# Antibody contacts on a polymer-forming cytoskeletal protein

The antibody Fv studied here covers several strands and their adjoining loops on a polymer-forming cytoskeletal protein from Methanosarcinales. This surface mixes nonpolar side chains, notably isoleucines, with acidic and basic ones.

Target sequence: METEYIKKHPASDTFIIKRRSFFDKDVILTGNVIVGAGSDFWGDLIVEGDIELGKGSIVKGSITAKNAIIGPNCNIGGNVKVTGNLVLLDGSDITGLAKAEGNMTIRPHVVARATECAGDIEIMGKTDIKSIRSGRKVIARRS

Starting design: VH: DVQLKQSGPGLVQPSQSLSITCTVSGFTYTNYNDHWVRQSPGKGLEWLGVILSKGDTNYNAAFISRLTISKDNSKSQVFFKMNSLQANDTGIYYCGRRVFPPYFGYWGQGTSVTVSS VL: DIQMTQTTSSLSASLGDRVTISCRASQDSEFPVNWYQQKPDGTVKLLIYYDSVLASGVPSRFSGSGSGTDYSLTISNLEQEDIATYFCQQSDLDSLTFGGGTKLEIK

A model of the two together, with the target as the first chain:
Amino acid sequence: METEYIKKHPASDTFIIKRRSFFDKDVILTGNVIVGAGSDFWGDLIVEGDIELGKGSIVKGSITAKNAIIGPNCNIGGNVKVTGNLVLLDGSDITGLAKAEGNMTIRPHVVARATECAGDIEIMGKTDIKSIRSGRKVIARRS
Amino acid sequence: DVQLKQSGPGLVQPSQSLSITCTVSGFTYTNYNDHWVRQSPGKGLEWLGVILSKGDTNYNAAFISRLTISKDNSKSQVFFKMNSLQANDTGIYYCGRRVFPPYFGYWGQGTSVTVSS
Amino acid sequence: DIQMTQTTSSLSASLGDRVTISCRASQDSEFPVNWYQQKPDGTVKLLIYYDSVLASGVPSRFSGSGSGTDYSLTISNLEQEDIATYFCQQSDLDSLTFGGGTKLEIK
């Protein structure tokens, strides 16, 4: 699917969403997705492949993907659920549950109601997470 | 730990071909791109080309006529072949793996190549 | 095509100094800027990705900043091991673009 705001990269199965884009409905993409910085999603973001959410982006709904990187200072109103690995970059804020079937990396100043994964959770620096559940290890580091 | 190990000859005669093998270990991601980059004496880094995890390639236009990148996923190896080397092709050649997200995260140790008569 | 420019090709500083290395992109893009360290022996490693995020194992004295077209790498409390050439980089999924590099020397 291509629009003025969404372009498919010619040499890969990757959709690129322009920075500062706005979507008032659910976004459903059947490949990998790179979201430009400062983009605003009022619905859910449903990605069949991997997603990189650009810094300072807002998703009022939930995110589902295979693997995910949530960029610095992003704000997610719902849940983030991935079937692989999840990386939460500095200062991102997840109101709901962050869940990964693989491993999770949590960078400094991340805020979340709950984090849960089947693998290891690595937490770097200070975070504000109400509930942490790992199927293996929780590793805390000073960043 | 992810490691990229390069093997190949360091000394090449003019007009001969250069072949370098990059072997990747410790890697668990399925969506990645393998790039080749060189550094000529007194110059910065120059991108040469890429092969995607599915096998598609894209080459720097200046090298497309003499460069072939290929791979063997069963052996976790990426192959670089450049034909018709000349003295100005002297430099250090690197393989690198860009993983999700789109950044160049892992580098081979480099292969120093000298083209001399 | 995006070009990355590092106008300073060489920089000398004393141990303990704070050093800032600049990088300018020819235009805005959707892709973040990364920083790499190349040691004198040719070894290259990722220092900073996504404009400002430290790569695993990189000392906290390294930091990255910037947005739009202007980016910088800062090294605080310079150490002997920081003798290296530093490159900024931006990628368009199927290609890479590097700055010209800034060689850092200890005086």

Every structure and outcome below is a computed prediction, untested by experiment. Binder residues are marked heavy or light and numbered sequentially along each chain. Each variant is compared with the working design, the best so far, which is initially the starting design.

## The loops facing target H9, I16 and I69

Is binding better after heavy L52N, light S29Y and light D94H, or not?

Prediction: It is worse. Light Y29 packs against target I16 but gives up a backbone hydrogen bond to target R19. Light H94 only grazes target S12, where aspartate lay against target H9 and A11, and heavy N52 loses a faint contact with target A11. Any of these replacements could be responsible.

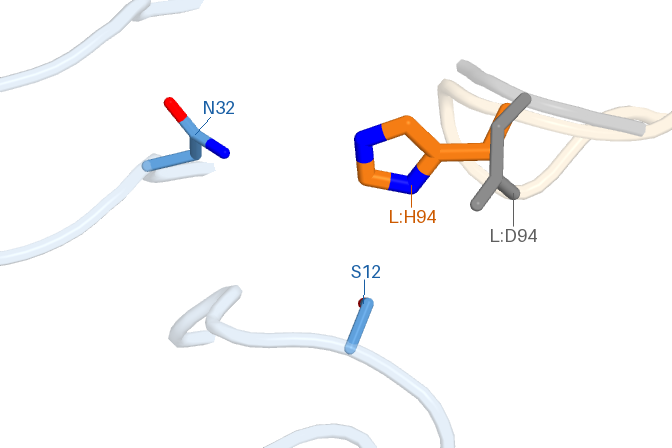
Light D94H near target S12 and N32, with the earlier binder laid onto the new pose, the old side chain gray, the new one orange and target residues blue. These views use one predicted model apiece and draw its polar contacts as dashes; the text counts only contacts that most of the models share.

If we introduce heavy D56T, heavy P101A and light D92F, should the binder improve?

Prediction: No, expect a decline. Light F92 cannot make aspartate's hydrogen bond to target H9, and heavy A101 scarcely reaches target I69, where proline rested. Heavy T56 adds only a brush with target A11, apparently too little to compensate.

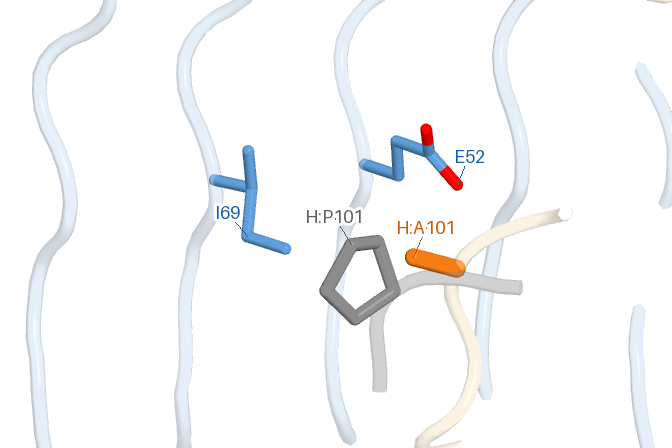
Heavy P101A beside target E52 and I69.

Does combining heavy P101G, light F31Y and light L93P improve, impair or maintain binding?

Prediction: It likely impairs binding severely, leaving no reliable pose. Heavy P101 had covered target I69, light F31 target I16 and I34, and light L93 target H9, T14 and I34. Several largely nonpolar contacts change together, so their effects cannot be separated.

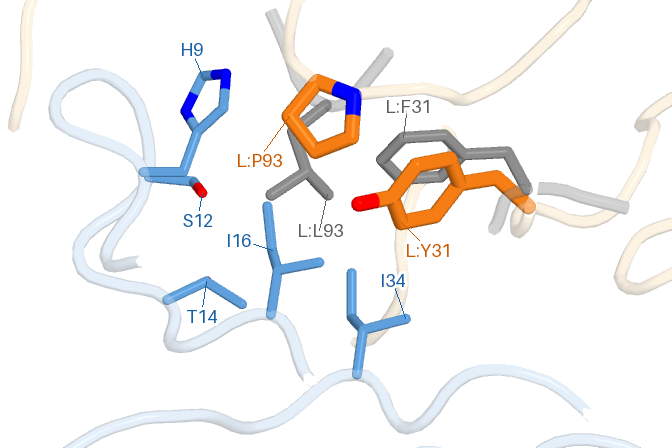
Light L93P and F31Y with target H9, T14, I16 and I34.

In which direction do heavy Y29E, heavy P101D and light D94N push binding?

Prediction: Sharply downward, and the binder cannot be placed with confidence. Charges replace heavy Y29, which skimmed target N85, and heavy P101, which lay on target I69. The light replacement removes a charge beside target H9 and A11. Aspartate against isoleucine is a plausible mismatch, though it is not tested alone.

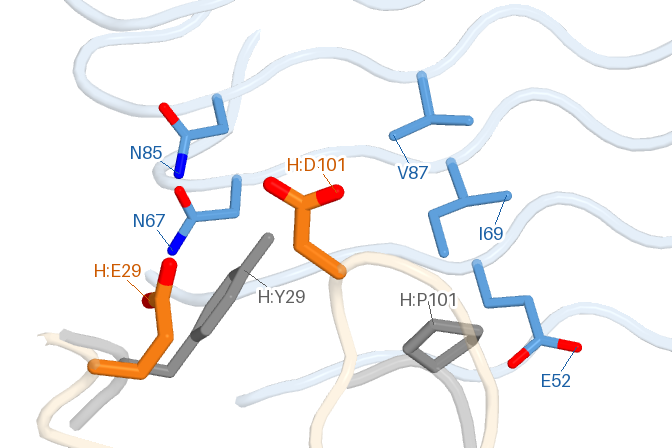
Heavy P101D and Y29E, laid onto the earlier design's pose, near target N67, I69 and N85.

Is binding better after light E30K alone?

Prediction: No, it is far worse, with no dependable pose. Light E30 sits against target I16, K18 and G36. Reversing its charge probably creates repulsion from target K18 and neighbouring R19.

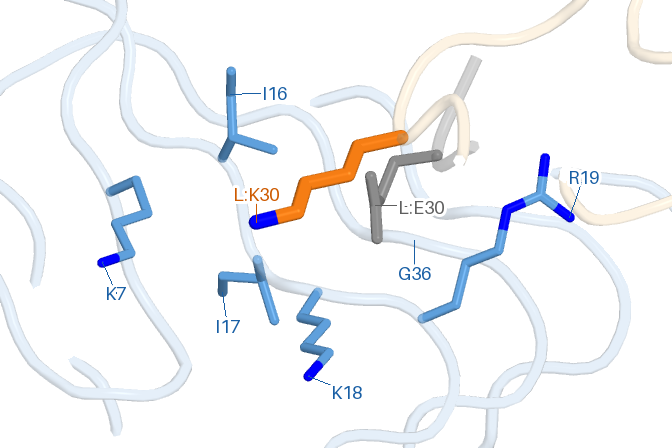
Light E30K among target I16, K18, R19 and G36.

## Around target E52 and the flanking loops

Should we expect improvement from heavy D56N, heavy P102R and light L93V?

Prediction: Yes, improvement is expected. Heavy R102 keeps proline's packing against target E52, adds a salt bridge to it and reaches target I34. The smaller light V93 retains target H9 and T14 but leaves I34, while heavy position 56 has no stable contact before or after. The salt bridge may help, but no replacement is isolated. All three enter the working design.

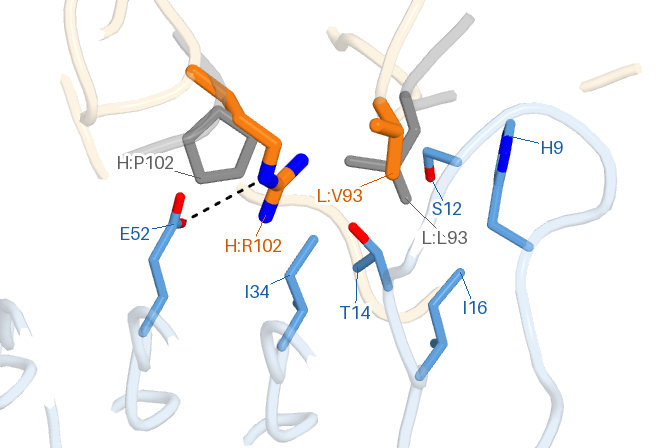
Light L93V and heavy P102R with target H9, T14, I34 and E52.

Does light Y50P improve, impair or maintain binding?

Prediction: It likely impairs binding greatly. Tyrosine rests on target L89, whereas proline makes no lasting contact, and the adjacent light D51 loses its salt bridge to target K55. Proline may distort the loop as well as removing the aromatic ring, outweighing some new packing elsewhere.

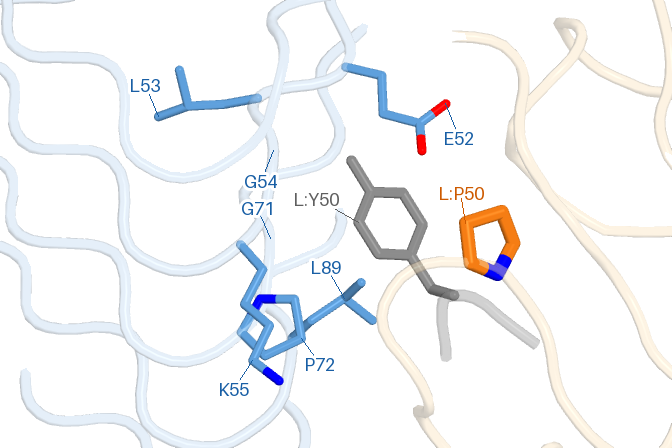
Light Y50P near target E52, K55, P72 and L89.

Which way does light D92N push binding?

Prediction: Downward. Both side chains hydrogen-bond to target H9, so the contacts do not explain the decline. The charged aspartate may simply be the better partner for histidine.

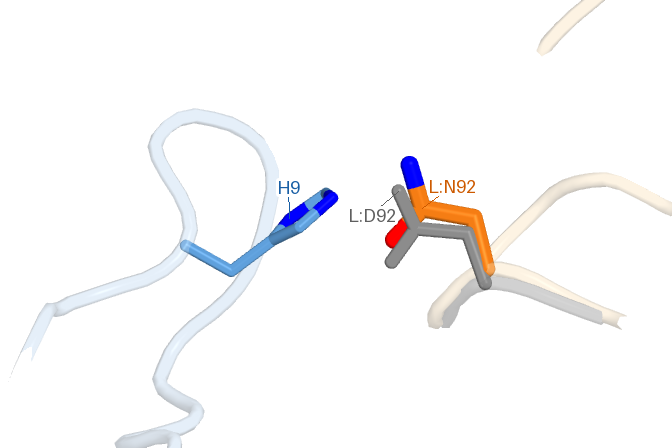
Light D92N beside target H9.

Is binding better after heavy F100R, or not?

Prediction: It is much worse. Phenylalanine spreads across target D50, I51, E52, N67, A68 and I69, while arginine merely skims target N32 and D50. Light V53 also loses target L89, and light G66 its backbone hydrogen bond to target K55. Despite the nearby acids, arginine seems a poor substitute for the flat ring.

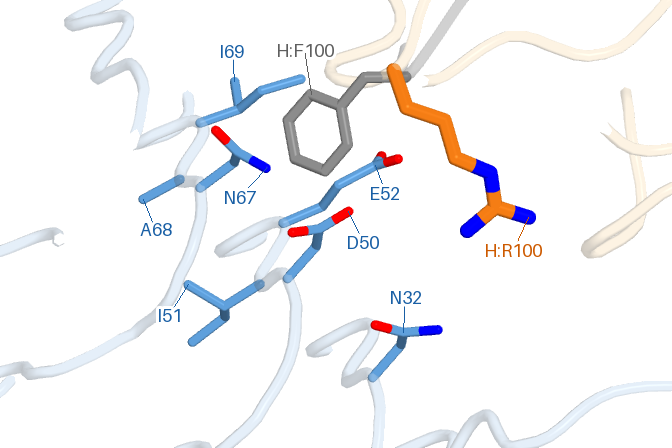
Heavy F100R with target N32, D50, E52, N67 and I69.

If we introduce light D51T, should the binder improve?

Prediction: No, expect a decline. The salt bridge to target K55 dwindles to a marginal contact, and light G66 loses its hydrogen bond to the same lysine. Aspartate's charge probably helps hold that lysine in place.

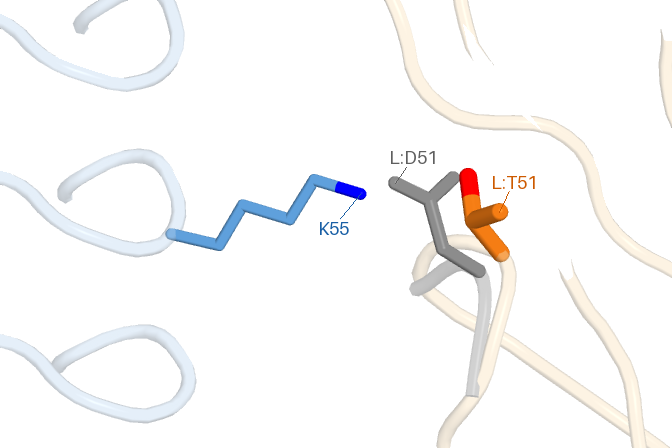
Light D51T beside target K55.

Do heavy F100E, light S29D and light Y49F together improve, impair or maintain binding?

Prediction: They likely maintain it. Heavy E100 loses the ring's broad contacts, and light D29 keeps the backbone hydrogen bond to target R19. Light F49 settles against target L89 and R107, where tyrosine only brushed L89. The light replacements may offset a loss, or heavy position 100 may tolerate glutamate better than arginine. None is carried forward.

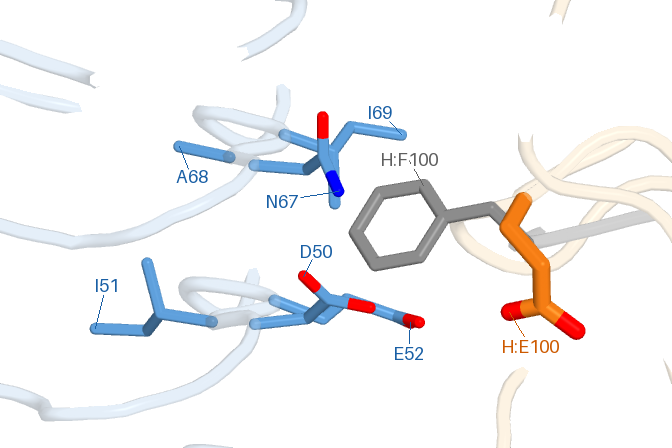
Heavy F100E near target D50, E52, N67 and I69.

In which direction does light S52K push binding?

Prediction: Downward. Serine just reaches target P72, and lysine finds no steady partner. Contacts shift elsewhere, with gains for heavy Y29 and N31 but losses for heavy F100, light V53 and light G66. The added charge may be unwelcome near target R107, although the cause is uncertain.

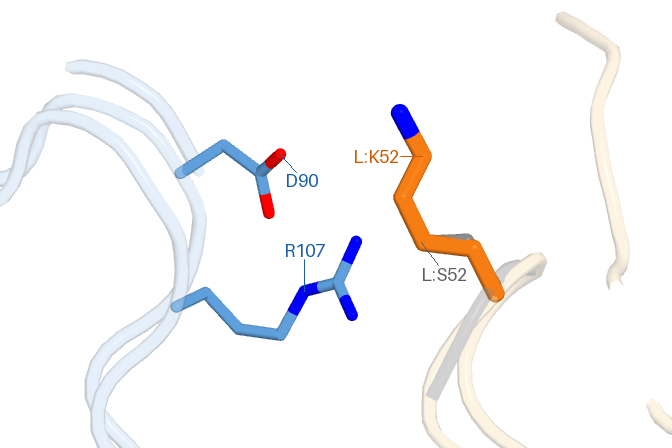
Light S52K near target D90 and R107, with the earlier binder laid onto the new pose.

Is binding better after light V93K?

Prediction: No, it is far worse, and no trustworthy pose emerges. Valine, like leucine before it, fits against target H9 and T14. A long, charged side chain probably cannot be accommodated there.

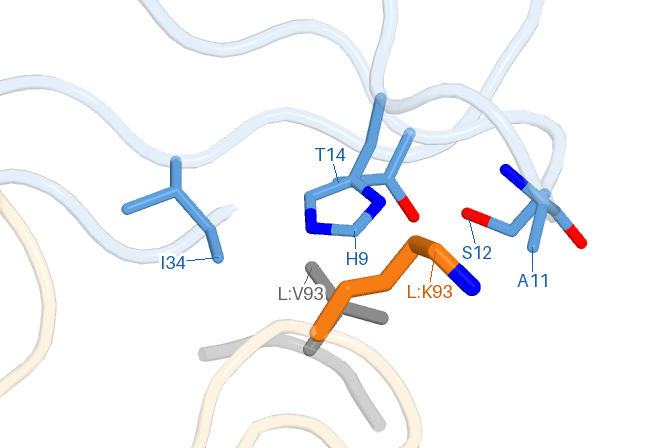
Light V93K with target H9, T14 and I34.

## The target P72 and L89 patch and the heavy loops

Should we expect light Y50F to improve the binder?

Prediction: Yes, expect improvement. In the working design, tyrosine packs only against target L89, whereas phenylalanine also meets target I69, G71 and P72. Removing the hydroxyl apparently lets the ring settle into this nonpolar patch. The replacement is kept.

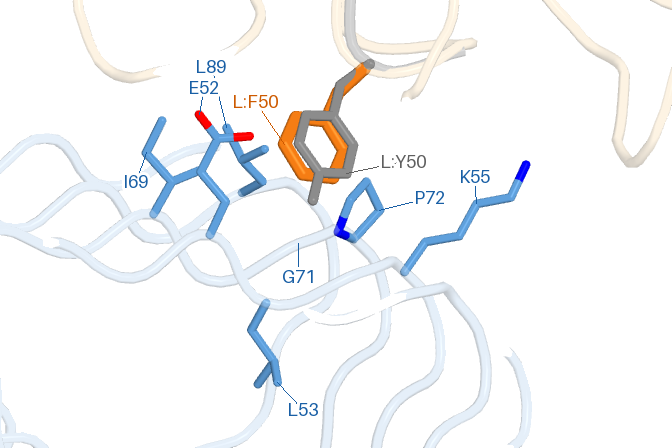
Light Y50F among target I69, G71, P72 and L89.

Does heavy T30A improve, impair or maintain binding?

Prediction: It likely maintains binding. Neither side chain contacts the target consistently in this comparison, which fits the lack of change. The working design retains threonine.

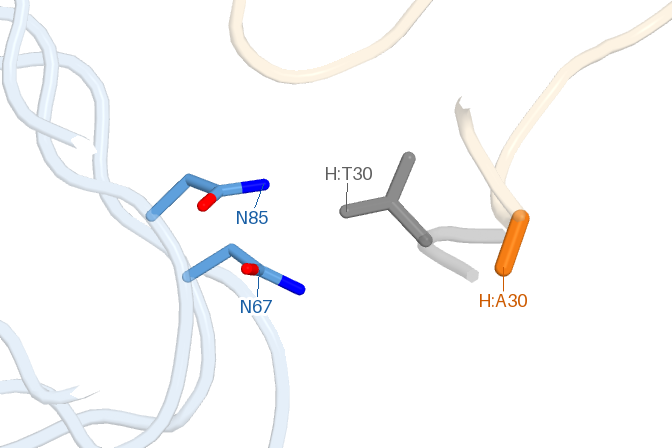
Heavy T30A near target N67 and N85.

Which way does heavy R102G push binding?

Prediction: Upward. Arginine's salt bridge to target E52 gives way to a hydrogen bond from glycine's backbone, and heavy P101 takes over the packing against target I34. Heavy Y29 also gains target N67. Glycine may let the loop fit more closely than either arginine or proline allows. It joins the working design.

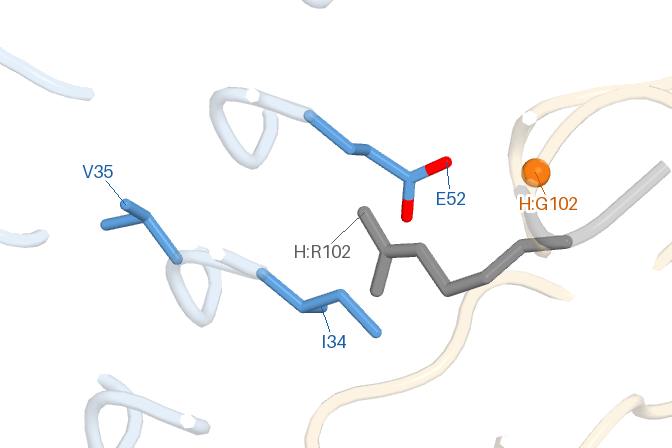
Heavy R102G with target I34, V35 and E52.

Is binding better after light V53K, or not?

Prediction: It is far worse, and the binder's placement becomes uncertain. Valine lies against target P72 and L89. Lysine would put a charge on that nonpolar patch, close to target R107, which probably explains the loss.

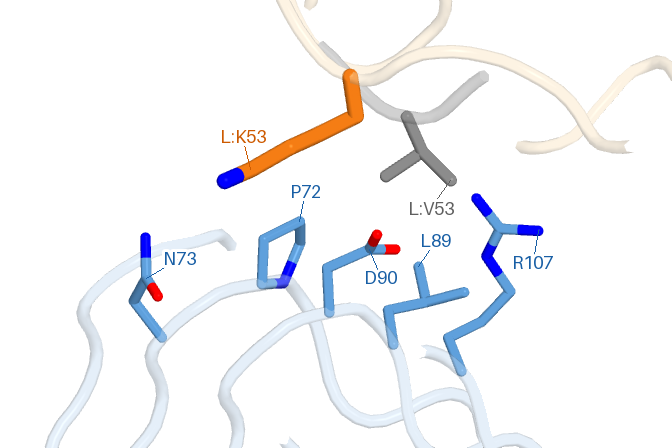
Light V53K near target P72, L89, D90 and R107.

## The whole interface

The best design overall carries heavy D56N, heavy P102G, light Y50F and light L93V. It is predicted to bind far better than the starting design, and its interface is modelled with confidence.

Final design: VH: DVQLKQSGPGLVQPSQSLSITCTVSGFTYTNYNDHWVRQSPGKGLEWLGVILSKGNTNYNAAFISRLTISKDNSKSQVFFKMNSLQANDTGIYYCGRRVFPGYFGYWGQGTSVTVSS VL: DIQMTQTTSSLSASLGDRVTISCRASQDSEFPVNWYQQKPDGTVKLLIYFDSVLASGVPSRFSGSGSGTDYSLTISNLEQEDIATYFCQQSDVDSLTFGGGTKLEIK

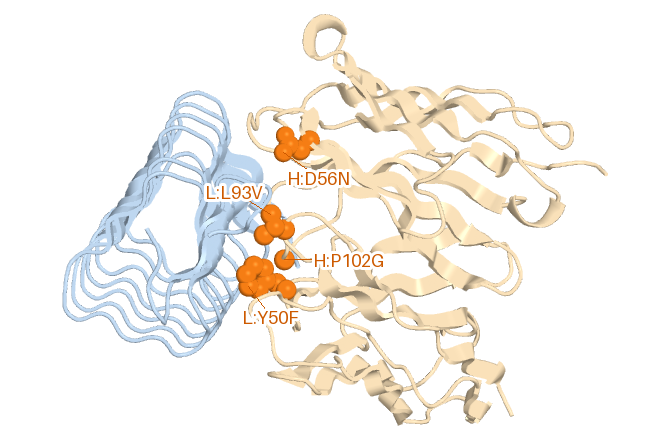
The final complex, with the target pale blue, the binder pale orange and side chains that differ from the start shown as orange spheres.

The predictions favor nonpolar side chains over the target's nonpolar patches: light F50 and V53 on target P72 and L89, and light F31 and heavy P101 on target I34. An aliphatic residue at light position 93 suits target H9 and T14. Heavy F100 supplies broad packing around target I69, although one combination does without it. At heavy position 102, glycine with a backbone hydrogen bond to target E52 is preferred to arginine with a salt bridge.

Along the target's loops, the predictions favor acidic partners: light E30 beside target K18, light D51 with target K55, and light D92 with target H9. They argue against removing those charges, against proline at light position 50, and against arginine at heavy position 100 or lysine at light positions 30, 52, 53 and 93.